# A nanobody against an Amblyomma barrier-to-autointegration factor-like protein

The target is a barrier-to-autointegration factor-like protein from the tick genus Amblyomma, or possibly one domain of it.

Target sequence: MWRGAGGSNGSERHHSLGAVAERGSSRSHRVPCKYPCLEKPAMSTTSEKHRNFVSEPMGDKDVTDIAGIDGDLGTRMKDKGFDKAYIVVGKFLVTGRNRDEFIPWLKDVGGANDEQAEACFQCLNEYCREFC

Starting nanobody (VHH): EVQLQASGGGFVQPGGSLRLSCAASGADFKVVAMGWFRQAPGKEREFVSAIIVPGEELHYYADSVKGRFTISRDNSKNTVYLQMNSLRAEDTATYYCAWVLFNPGGGVYLYWGQGTQVTVSS

The site is mainly helical. It runs along target Y86 to T95, flanked by F82, E101, W105 and the loop from M58 to D60. Both chains are numbered sequentially, without an antibody numbering scheme. All structures and binding effects described here are computed, not measured. Each round modifies the running best, initially the starting nanobody, and is compared with it.

## Around the CDR loops

The predicted effect of V32I on binding is detrimental. In CDR1, both valine and isoleucine rest against target Y86, so the extra carbon finds no new partner. The contacts do not explain the loss, though space beside the ring may be limited. V32 stays.

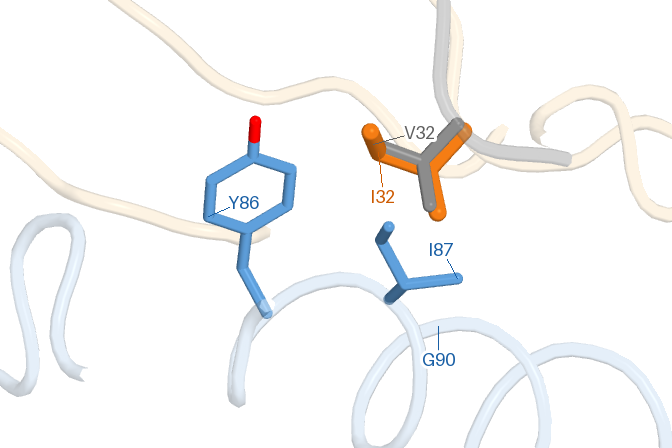
V32I beside target Y86, I87 and G90, with the old side chain gray, the new one orange and target residues blue. These views use one predicted model apiece and draw its polar contacts as dashes; only those that persist from model to model count as bonds in the text.

The predicted affinity conferred by Y109K exceeds that of the running best. The CDR3 tyrosine only grazes target F131, and the lysine makes no lasting contact. Trading a marginal aromatic group for a flexible, charged one may suit an exposed position, but no new interaction accounts for the gain. K109 is carried forward.

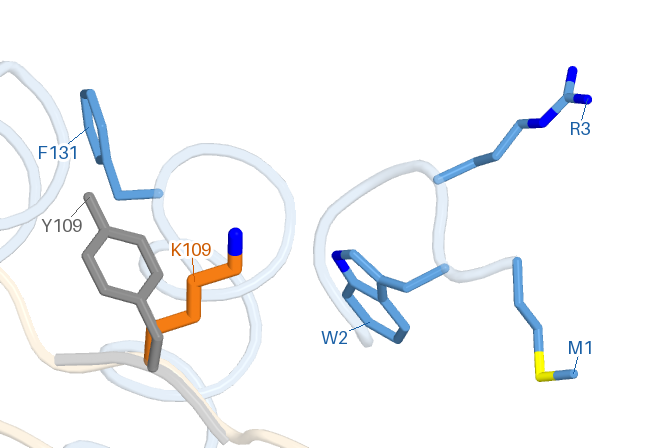
Y109K with target M1, W2, R3 and F131.

For the L58I variant, the computed result is parity with the running best. Either side chain at this CDR2 position lies against target F82, which suggests that the ring accepts a hydrophobic partner wherever it branches. L58 stays.

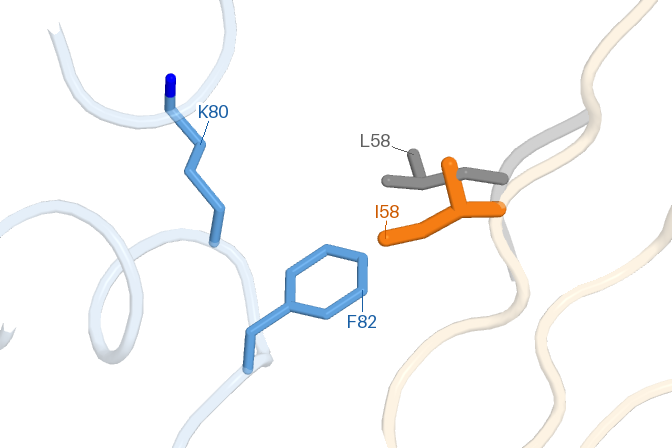
L58I near target K80 and F82.

Next is G106N, probably indistinguishable from the running best in modelled binding. The CDR3 glycine forms a backbone-to-backbone hydrogen bond with target G59, whereas asparagine has no persistent contact. That bond apparently contributes little overall. G106 is kept.

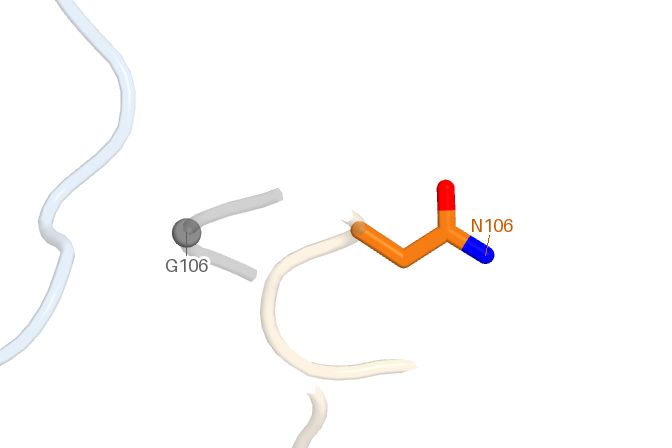
G106N, with the old binder laid onto the new pose and no target residue close enough to draw.

## The surface around target V94

If the binder takes on V100L, its engagement with the target is predicted to be severely impaired. V100 in CDR3 sits against target L93 and V94, and with leucine no reliable binding arrangement emerges. Leucine is just as hydrophobic but reaches further, so the likely problem is too little room against the helix. V100 stays.

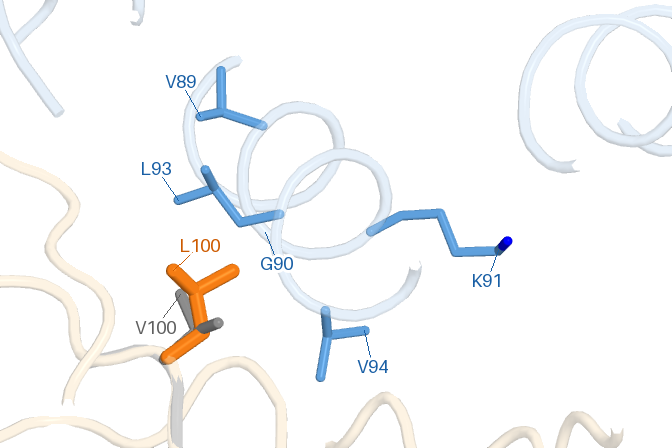
V100L laid onto the earlier design's pose, with target V89, G90, K91, L93 and V94.

The computed effect of A50F on binding is strongly detrimental. The CDR2 alanine touches target V94. Phenylalanine does too, but the nanobody changes position: binder A33 loses target V94, and framework F37 loses target T95 and G96. The ring probably acts as a wedge between surfaces that a methyl group lets close. A50 stays.

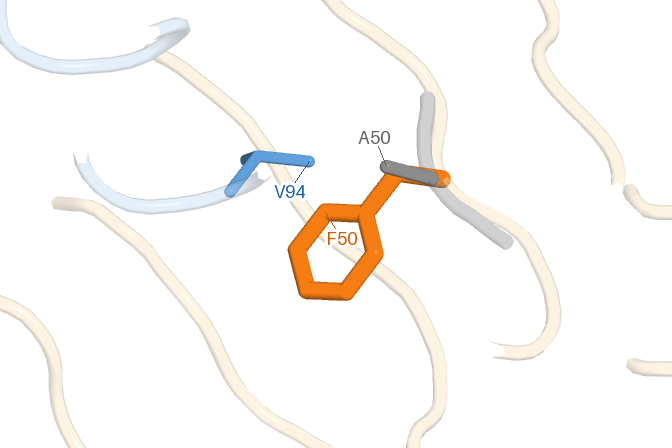
A50F against target V94.

## CDR3 and the target loop from M58 to D60

The expected affinity with G106S roughly equals that of the running best. Like asparagine, serine gives up the backbone hydrogen bond to target G59 and finds no stable substitute, and here the binder also settles differently. Both replacements suggest that the bond is dispensable. G106 remains.

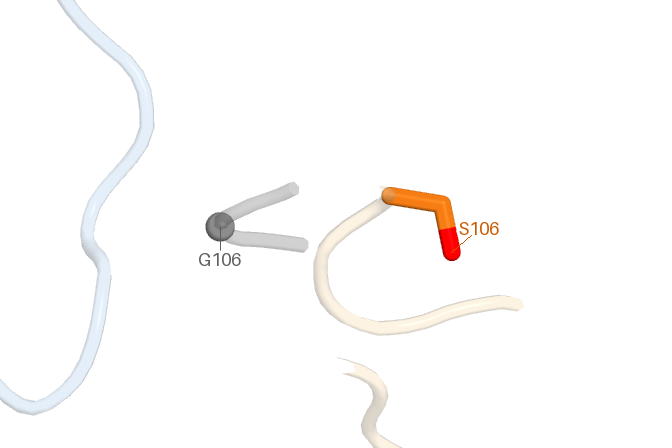
G106S, with the old binder laid onto the new pose and no target residue within drawing range.

For the V108T variant, the predicted result is a loss relative to the running best. V108 nestles among target M58, Y86 and V89. Threonine keeps only V89, and a new contact between binder L110 and target L93 does not compensate. Threonine has nearly the shape of valine with a hydroxyl in place of a methyl, so this patch seems to need nonpolar character. V108 stays.

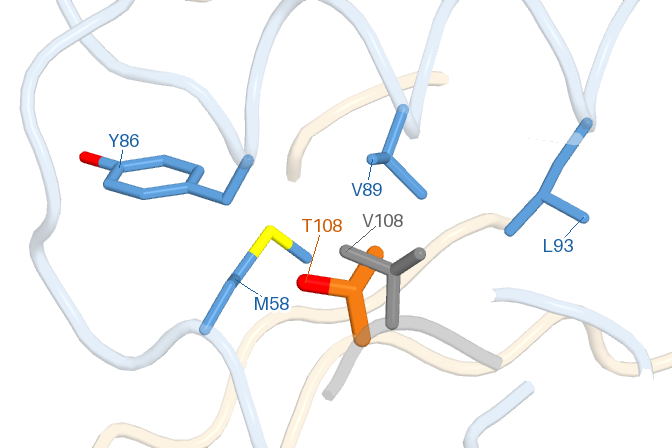
V108T, with the old binder laid onto the new pose, among target M58, Y86, V89 and L93.

G107E is probably indistinguishable from the running best in predicted binding. Neither glycine nor glutamate holds a contact with the target, so the added charge plausibly faces solvent. G107 is retained.

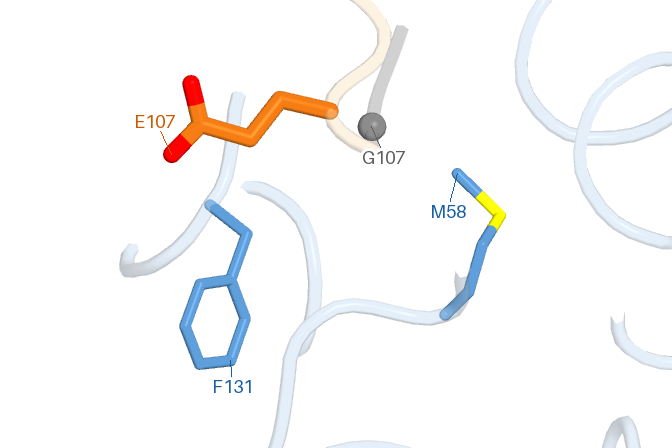
G107E with target M58 and F131.

If the binder takes on F102Y, its modelled engagement with the target is preserved. Phenylalanine leans on target Y86. Tyrosine keeps that contact, touches target G59 and hydrogen-bonds to its backbone. The new bond may only repay the cost of taking the polar groups out of water. F102 stays for this round.

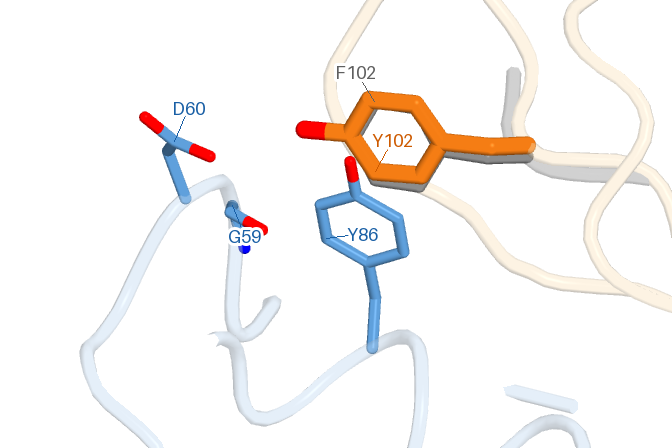
F102Y, with the old binder laid onto the new pose, beside target G59, D60 and Y86.

## CDR2 and position 102 of CDR3

The predicted effect of I52V on binding is favorable. Valine keeps the isoleucine's contacts with target F82 and K91, and nearby binder P54 now reaches target G81. Removing one carbon may let CDR2 settle closer without sacrificing hydrophobic contact. V52 joins K109 in the running best.

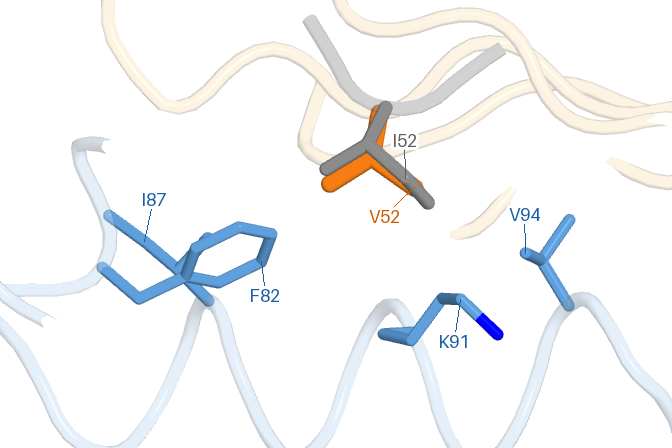
I52V among target F82, I87, K91 and V94.

The computed affinity conferred by P54A and F102R together exceeds that of the running best. In CDR2, proline touches target G81 and I87, while alanine touches G81 and F82. In CDR3, phenylalanine lies against target G59 and Y86. Arginine keeps Y86, hydrogen-bonds to the G59 backbone and forms a salt bridge with target D60, as its long stem and charged tip allow. This round cannot divide the credit between the replacements, and both are carried forward.

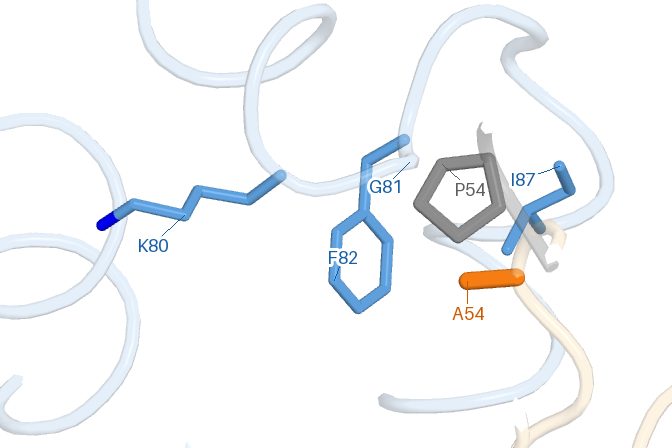
P54A, from the paired replacement, with target K80, G81, F82 and I87.

For the R102V variant, the predicted result is parity with the running best. Valine still meets target Y86 but gives up the hydrogen bond to G59 and the salt bridge to D60, and framework F47 loses target E101. The arginine's polar links therefore look optional. This hints that A54 matters in the previous round, although P54A is never tried alone. R102 stays.

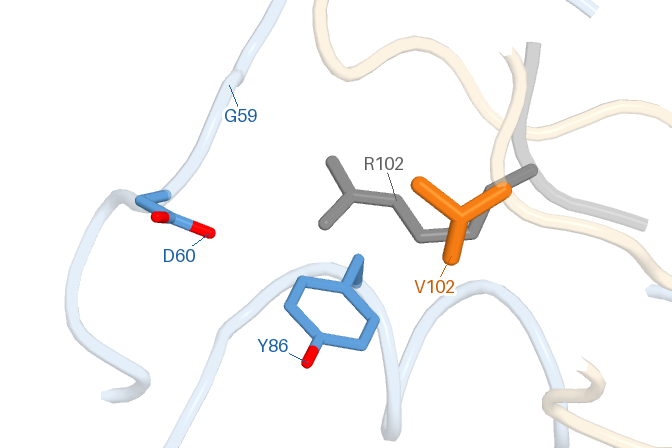
R102V beside target G59, D60 and Y86.

## The rim of the interface

V53M is probably indistinguishable from the running best in computed binding. Valine and methionine at this CDR2 position both just brush target I87, so the longer side chain appears to add no useful contact. V53 is kept.

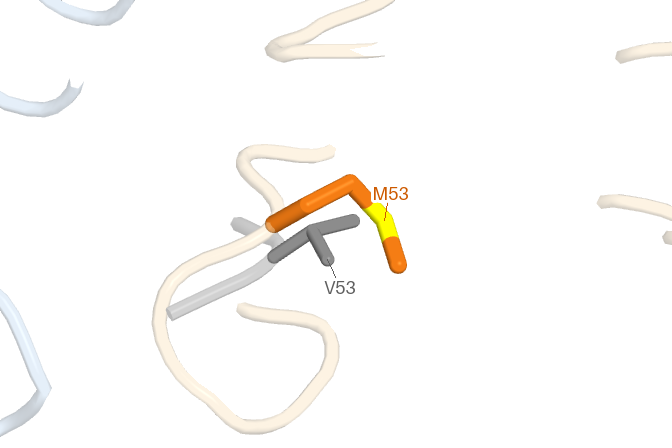
V53M, with no target residue near enough to be drawn.

If the binder takes on L110I, its engagement with the target is expected to be preserved. The CDR3 leucine skims target L93, while isoleucine makes fuller contact and the binder repositions. The closer hydrophobic contact brings no evident net benefit. L110 stays.

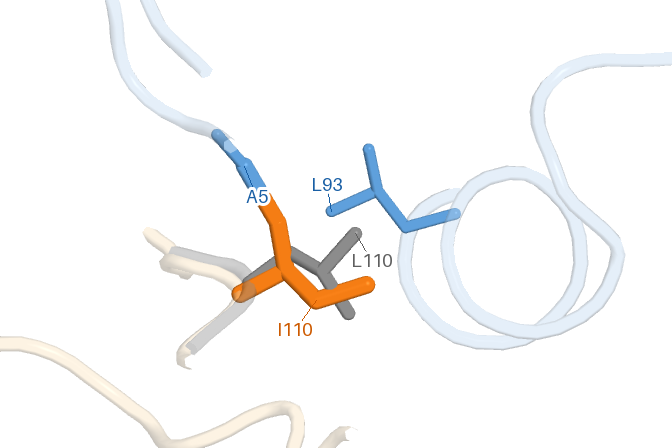
L110I with target A5 and L93.

The predicted effect of L58F on binding is neutral. Phenylalanine keeps the leucine's contact with target F82 and extends to target K80, with some movement of the binder. Along with L58I, this suggests room for hydrophobic side chains of varied shape. L58 stays.

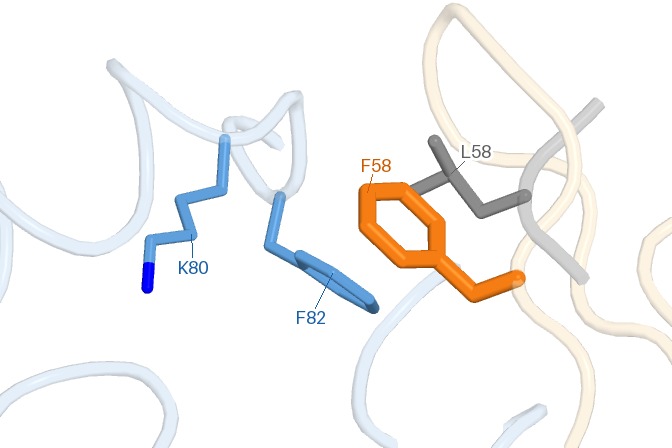
L58F against target K80 and F82.

## The resulting design

The best design overall carries I52V, P54A, F102R and Y109K. It is predicted to bind far better than the starting nanobody, and its interface is modelled with confidence.

Final sequence: EVQLQASGGGFVQPGGSLRLSCAASGADFKVVAMGWFRQAPGKEREFVSAIVVAGEELHYYADSVKGRFTISRDNSKNTVYLQMNSLRAEDTATYYCAWVLRNPGGGVKLYWGQGTQVTVSS

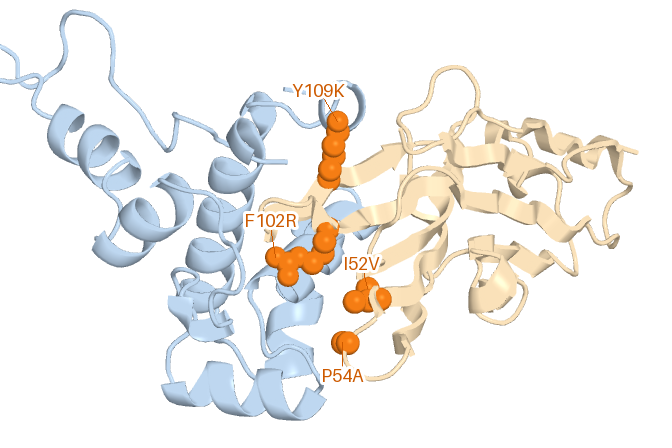
The whole final complex, with the target pale blue, the binder pale orange and side chains that differ from the start as orange spheres.

## What this target wants

The predictions favor compact, nonpolar side chains against the target's helical face: alanine at binder position 50 and valine at 100 around target V94, valine at 32 against Y86, and valine at 108 against M58, Y86 and V89. Near target F82 and K91, they favor valine over isoleucine at 52. Binder K30, A33 and framework F37, F47 and Y60 also contact the target, with hydrogen bonds from K30 to target Y86 and from Y60 to target W105, but none is varied.

Alanine at 54 and arginine at 102 are favored as a pair. Position 102 touches target Y86 with every side chain tried and does not appear to need a charge. Lysine is preferred to tyrosine at 109, position 58 accepts each hydrophobic residue tried, and 53, 106, 107 and 110 tolerate their replacements.

The predictions argue against added bulk at 50 and 100 above all, and also against a larger side chain at 32 or a polar one at 108. Close fit appears to matter more here than extra hydrogen bonds at the edge.